Client: The target is an RNA polymerase sigma factor from Planctomycetota, possibly just one domain, and the design is a 70-residue minibinder. How does it sit?

Target: MSKGISLPPAAVNSRSDDSVLVEQVQAGDMAAFSRLVLKYQDRVLNTCWRLTGNLDDAQDLAQEAFLKALEFISTFRRQASFYTWLFRIAVNLALSQRRSVARRVRLSLHDGDGPVNPGHQAARLEERMASNEPAPPVRVSARERERIIMDALAKLDDEHRAVVVLRDIESCDYQQIAGILELPVGTVKSRLHRARMMLRERLKAIM

Starting design: MKKPFSKEDIILLKILILLRLGIIKNMEELEEIILSSDNPEEALAKIEKKVPDTPRGRRVIRKARKLVKR

The predicted pose of the binder on its target:
Amino acid sequence: MSKGISLPPAAVNSRSDDSVLVEQVQAGDMAAFSRLVLKYQDRVLNTCWRLTGNLDDAQDLAQEAFLKALEFISTFRRQASFYTWLFRIAVNLALSQRRSVARRVRLSLHDGDGPVNPGHQAARLEERMASNEPAPPVRVSARERERIIMDALAKLDDEHRAVVVLRDIESCDYQQIAGILELPVGTVKSRLHRARMMLRERLKAIM
Amino acid sequence: MKKPFSKEDIILLKILILLRLGIIKNMEELEEIILSSDNPEEALAKIEKKVPDTPRGRRVIRKARKLVKR
């Protein structure tokens, strides 16, 4: 059994801790890999969920992200943090699934009705958006607010949704987002600005 | 390319991933079963006895059985 409170706190330099665990995994240490999964499982799942709007899909994507991490960790070179590398895998899987769904929707529209777009939840996003806009009406229940935010996210295209989710929900800084999305920082900044404006307008309409 | 894990270890780690992302309670005990085993079939048998009989638990176990099957 691990020593609960004697383990390094979350405030310790996580890049340094991850580097040790990654080296141990590369040497065949299963427990080290288990610790990396525990550390990131909730964040990876939440990010996949915010990007896809479907919890079952997000669970599958998070599983696949860690499976790919397991498969490729022997070749991981510490030029980027393990966090950035893992989230690049997870976000790419989520966006690739979205492109596949969008392709099927386009084909459906040529032949008939399109599928209904599922999606739900986002209390944390609401807090971050408040810094840039007038306060929303306070009488909406937490469950209704969460549904409204997830519906608004679902209406953004994938590129704008990704930057908002990473910045305003996952709390990534611009350099991390640039690394995860493989974009110049300037592109991240301009895309985020546009995404927030689009989201603000949709949320304002619900007042 | 050199792989750090045997086929059996990879199956065991896949089961661990399913359990954690299926949000299964008592993961500390289940993790110990996985990390102390070298036989995925034996580990899964022990895990089946300890995973709660809930829709989520049953779903995770069904997925894990598929990983262990040939």

Consultant: Every structure and outcome here is a computational prediction, with no assay behind it. The binder's first helix lays L13, L16, I17 and L21 across a largely hydrophobic target surface that includes M30, F33, F66 and L70. In the preceding loop, binder F5 nestles among target V25, M30 and L70. From the second helix, binder L35 covers target M30 and A31, and binder E31 hydrogen-bonds to target S34. Binder K63 forms a salt bridge with target D60. This design is our first baseline.

Client: Claim: D9L with L16F is predicted to bind better than the baseline. Agree or disagree?

Consultant: Disagree; predicted binding is far worse. L9 still meets target M30, and F16 reaches beyond target S34 to V37. But binder L12 loses target M30 and binder R20 loses target V37, so the ring may crowd its neighbours.

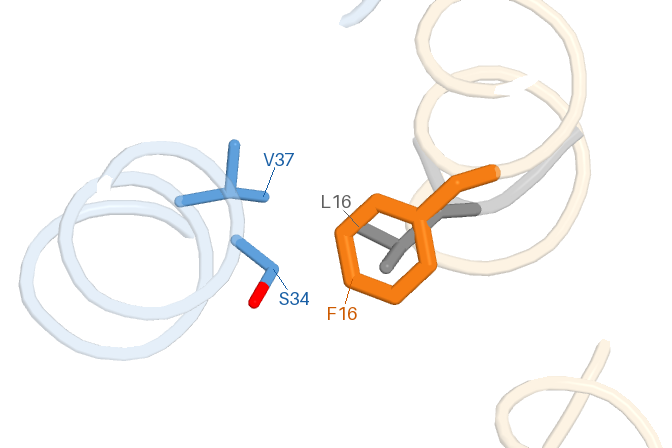
L16F beside target S34 and V37, with the old side chain gray, the new one orange and target residues blue. The close-ups each come from a single predicted structure, whose polar contacts are dashed; only those that persist from model to model count as bonds in the text.

Client: What do I10M and R20Y do to the modelled strength of the complex?

Consultant: Nothing notable, so the baseline stays. M10 makes fuller contact with target L70, and Y20 covers target V37, L38 and Q41 as arginine does. That suggests the charge at binder position 20 is dispensable.

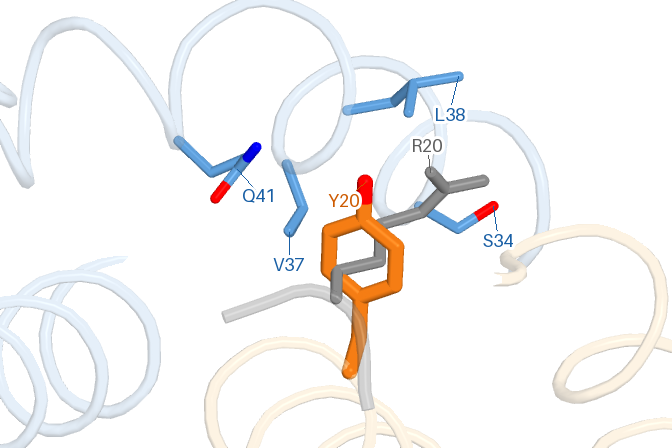
R20Y with target S34, V37, L38 and Q41.

Client: Tell me what P4E and G22P do to predicted affinity.

Consultant: They lower it sharply. E4 gives up proline's contact with target Q26, and binder L21 loses target F66. Proline at 22 may distort the end of the first helix, though either change could be responsible.

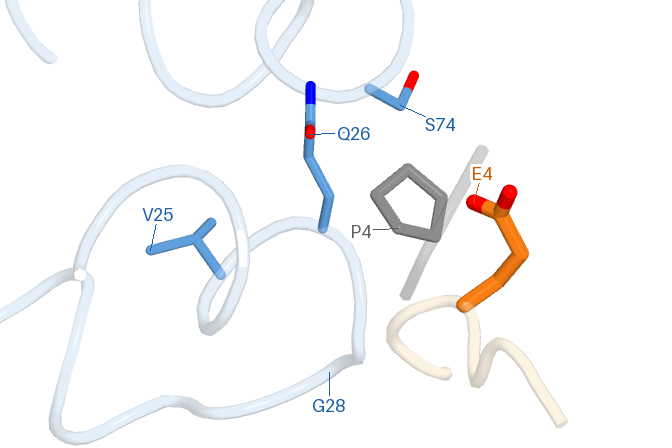
P4E with target V25, Q26, G28 and S74.

Client: What happens to predicted binding if we go with L35H and K63E?

Consultant: It gets much weaker, and the model cannot place the binder reliably. Histidine is more polar than the leucine covering target M30 and A31, and glutamate would turn the salt bridge with target D60 into repulsion. Both are plausible causes.

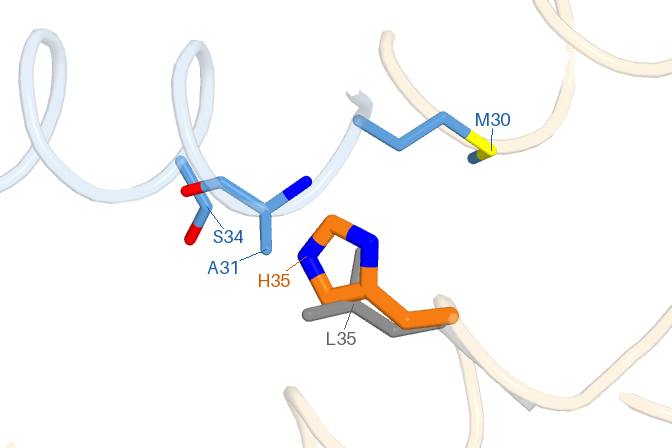
L35H laid onto the earlier design's pose, with target M30, A31 and S34.

Client: Claim: L18P with E28Q is a better binder in the model. Agree or disagree?

Consultant: Disagree; it is predicted to be far worse, with an uncertain placement. In the baseline, L18 rests against target Q63, while binder E28 has no lasting contact. I suspect the proline, which would disrupt hydrogen bonding within the main binding helix.

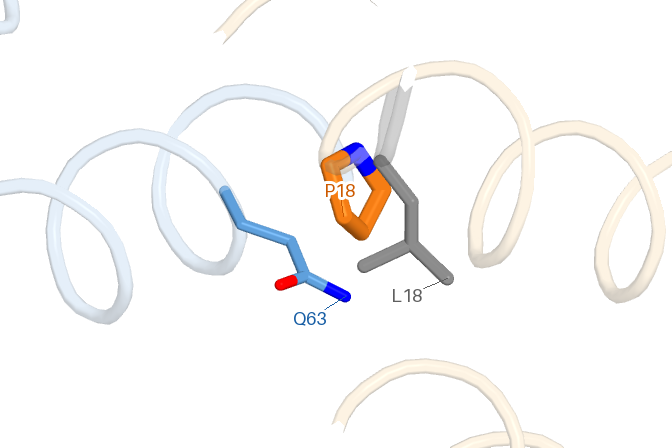
L18P with target Q63.

Client: What do F5E and K14I do to the computed strength of the complex?

Consultant: They weaken it greatly, leaving no dependable binding position. F5E puts a charge where a ring sits among target V25, M30 and L70, which is probably costly. K14I also shortens the side chain lying against target L67, so it may contribute.

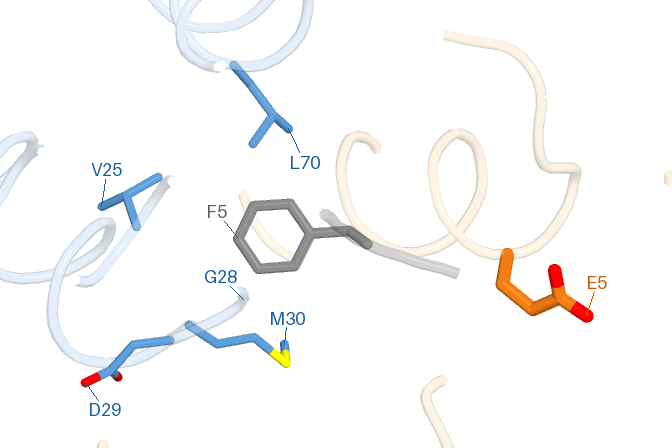
F5E laid onto the earlier design's pose, with target V25, G28, D29, M30 and L70.

Client: Tell me what I10T and E31K do to expected affinity.

Consultant: They lower it steeply, and the docking is again uncertain. Baseline I10 only grazes target L70, whereas E31 hydrogen-bonds to target S34. Lysine cannot accept that bond, which may explain the loss, but the threonine is not ruled out.

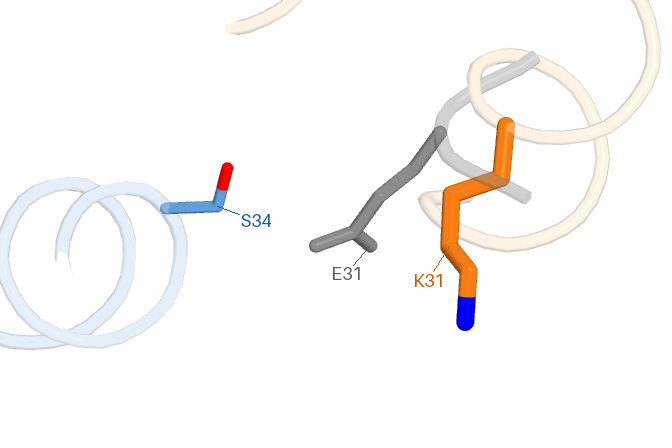
E31K with target S34.

Client: What happens to modelled binding with L16Y and L35W?

Consultant: It gets far weaker. Y16 adds target V37, and W35 trades target A31 for S34. Meanwhile binder L12 loses target M30, and binder E31 loses its hydrogen bond. Large rings seem to fit poorly around target S34.

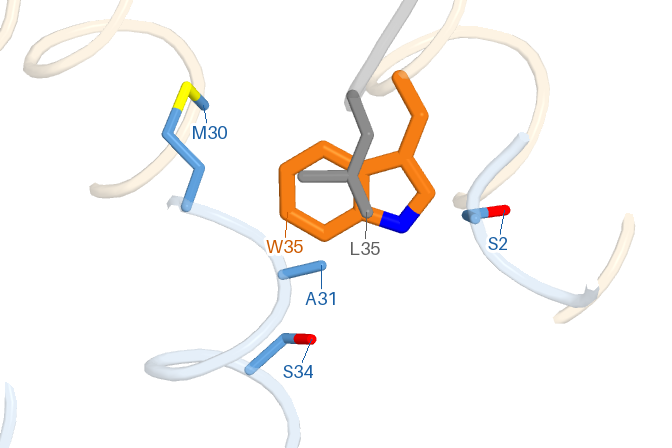
L35W with target S2, M30, A31 and S34.

Client: Claim: K3H with I10R is predicted to bind better. Agree or disagree?

Consultant: Agree, predicted binding improves, and this becomes the baseline. Where K3 has no lasting contact, H3 hydrogen-bonds to the backbone of target L70, and binder P4 gains target V25 and I73. R10, like isoleucine, only brushes target L70. A better anchored loop is the likely reason, though neither change is tested alone.

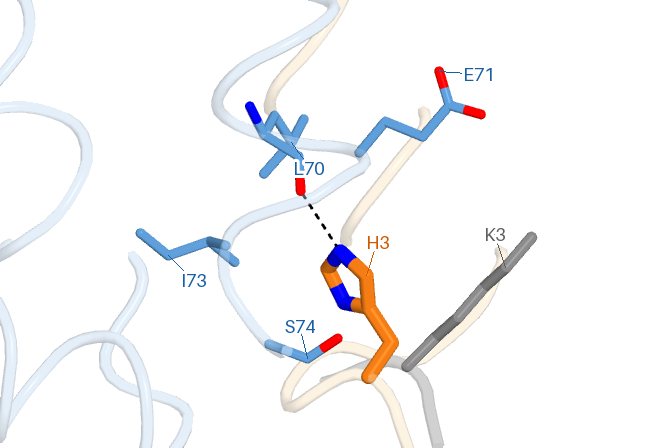
K3H with target L70, E71, I73 and S74.

Client: What do L21I and K46E do to the predicted strength of the complex?

Consultant: They weaken it. I21 keeps leucine's contacts with target Q41, A62, Q63 and F66 and adds Q59, while binder position 46 stays off the interface. The contacts don't explain the drop.

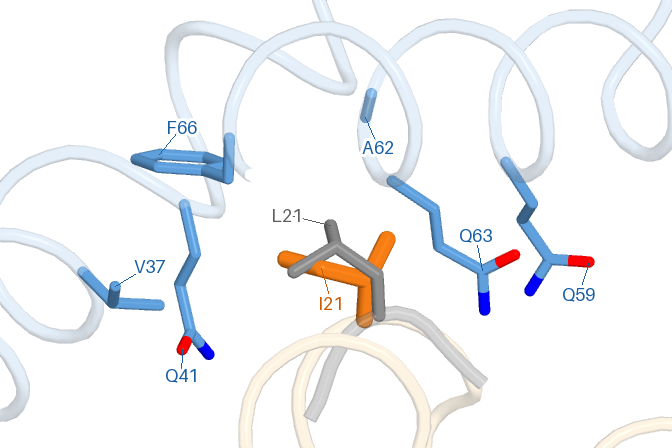
L21I with target V37, Q41, Q59, A62, Q63 and F66.

Client: Tell me what R20A and R70Q do to computed affinity.

Consultant: They leave it about unchanged, and neither is kept from this design. A20 largely withdraws from target V37, L38 and Q41, but binder L16 picks up V37 and binder M27 picks up L38, perhaps compensating. Binder position 70 stays clear of the target.

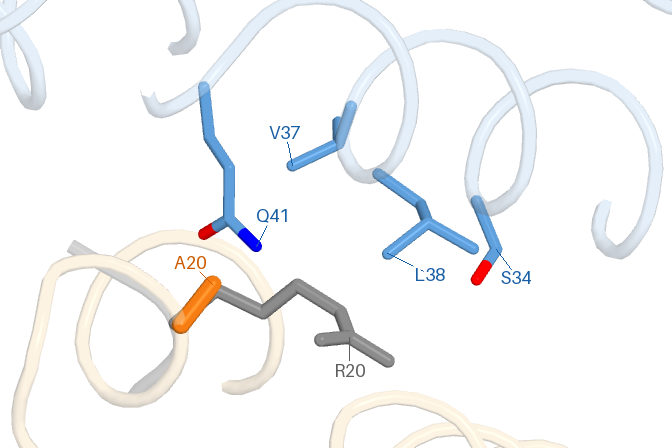
R20A with target S34, V37, L38 and Q41.

Client: What happens to predicted binding if we pair L13I with R20A?

Consultant: It gets much weaker. I13 still meets target M30, F33 and L70, but binder I17 loses target L70 and binder E31 loses its hydrogen bond. Since R20A is tolerated in the previous design, I suspect isoleucine, whose branching near the backbone may disturb the helix's fit.

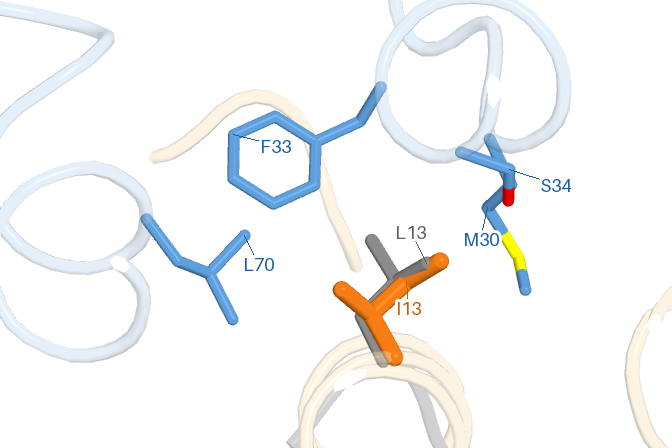
L13I with target M30, F33, S34 and L70.

Client: Claim: R20A with I23G binds better in the model. Agree or disagree?

Consultant: Agree, it is predicted to bind better, and both changes join the baseline. A20 gives up arginine's side-chain packing, but its backbone hydrogen-bonds to target Q41, and binder L16 gains target V37. G23 drops a faint contact with target Q59. Glycine may let the loop relax so the helix settles closer, possibly only alongside the alanine.

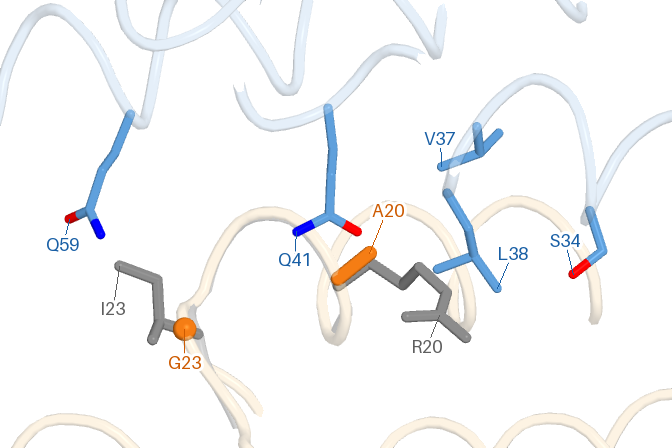
R20A and I23G with target S34, V37, L38, Q41 and Q59.

Client: What do M1E and L13A do to the modelled strength of the complex?

Consultant: Nothing notable; the baseline stands. Binder position 1 only skims target S74 either way. A13 retains target M30, F33 and L70, and binder F5 now reaches F33, though binder L16 loses target V37. Position 13 seems to tolerate shrinking better than branching near the backbone.

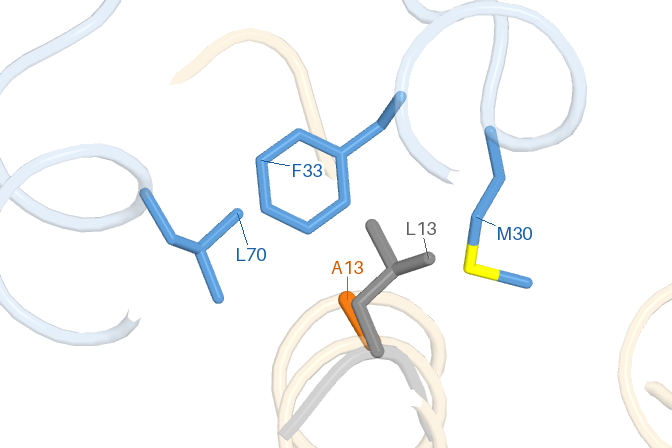
L13A with target M30, F33 and L70.

Client: Tell me what H3N and G22A do to predicted affinity.

Consultant: They leave it roughly unchanged, so we keep the baseline. N3 preserves the hydrogen bond to target L70's backbone and adds one to E71's, while binder P4 loses target V25. A22, like glycine, hardly meets the target. Either polar side chain apparently serves at position 3.

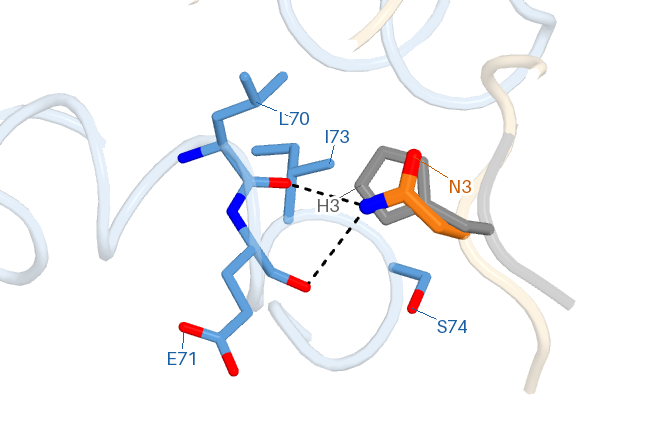
H3N with target L70, E71, I73 and S74.

Client: What happens to expected binding with L21H and E31Y?

Consultant: It gets weaker. H21 keeps target A62, Q63 and F66 but loses Q41, as does the backbone of binder A20. Y31 replaces the hydrogen bond to target S34 with glancing contacts. Either loss could matter.

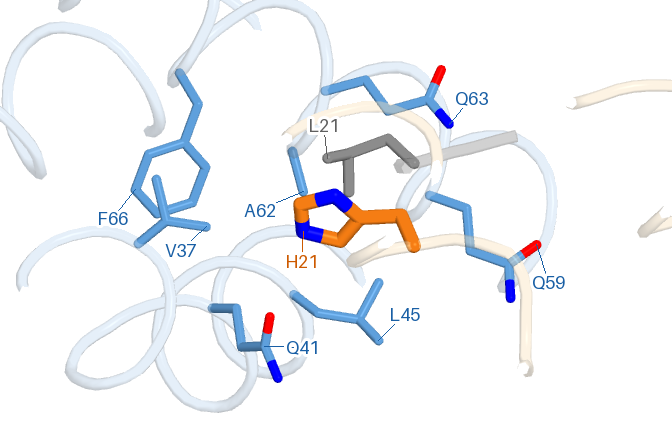
L21H with target V37, Q41, L45, Q59, A62, Q63 and F66.

Client: Claim: L16K with L35E is predicted to bind better. Agree or disagree?

Consultant: Disagree; predicted binding is far worse. K16 hydrogen-bonds to target S34 but loses V37, E35 leaves target M30 and A31, and binder A20 loses its bond to target Q41. Charges appear to be poor substitutes for leucine on this uncharged patch.

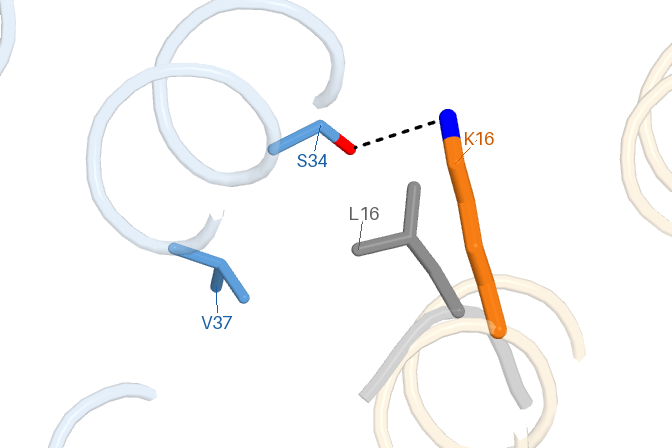
L16K with target S34 and V37.

Client: Which design is best overall?

Consultant: The one carrying K3H, I10R, R20A and I23G. It is predicted to bind far better than the start, with a confidently modelled interface.

Final design: MKHPFSKEDRILLKILILLALGGIKNMEELEEIILSSDNPEEALAKIEKKVPDTPRGRRVIRKARKLVKR

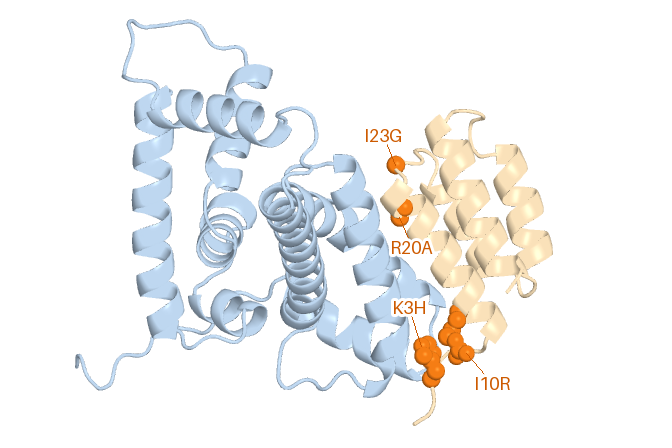
The final complex, with the target pale blue, the binder pale orange and side chains that differ from the start as orange spheres.

Client: So what does this target want from a binder?

Consultant: The predictions favor a hydrophobic core, with binder F5 and I17 against the target surface running from V25 and M30 to F66 and L70. They favor leucine at binder positions 16, 21 and 35, and leucine or alanine at 13.

Around that core, they favor histidine or asparagine at binder position 3 to bond with target L70's backbone, proline at 4, and glutamate at 31 for target S34. Alanine at 20 with glycine at 23 accompanies a backbone bond to target Q41. Binder R59 and K63 supply positive charge for target D60.

Because changes come in pairs, individual blame is inferred. Still, the predictions disfavor proline at binder positions 18 and 22, rings or charges at 16 and 35, isoleucine at 13 or 21, histidine at 21, glutamate at 5, and charge reversals at 31 or 63.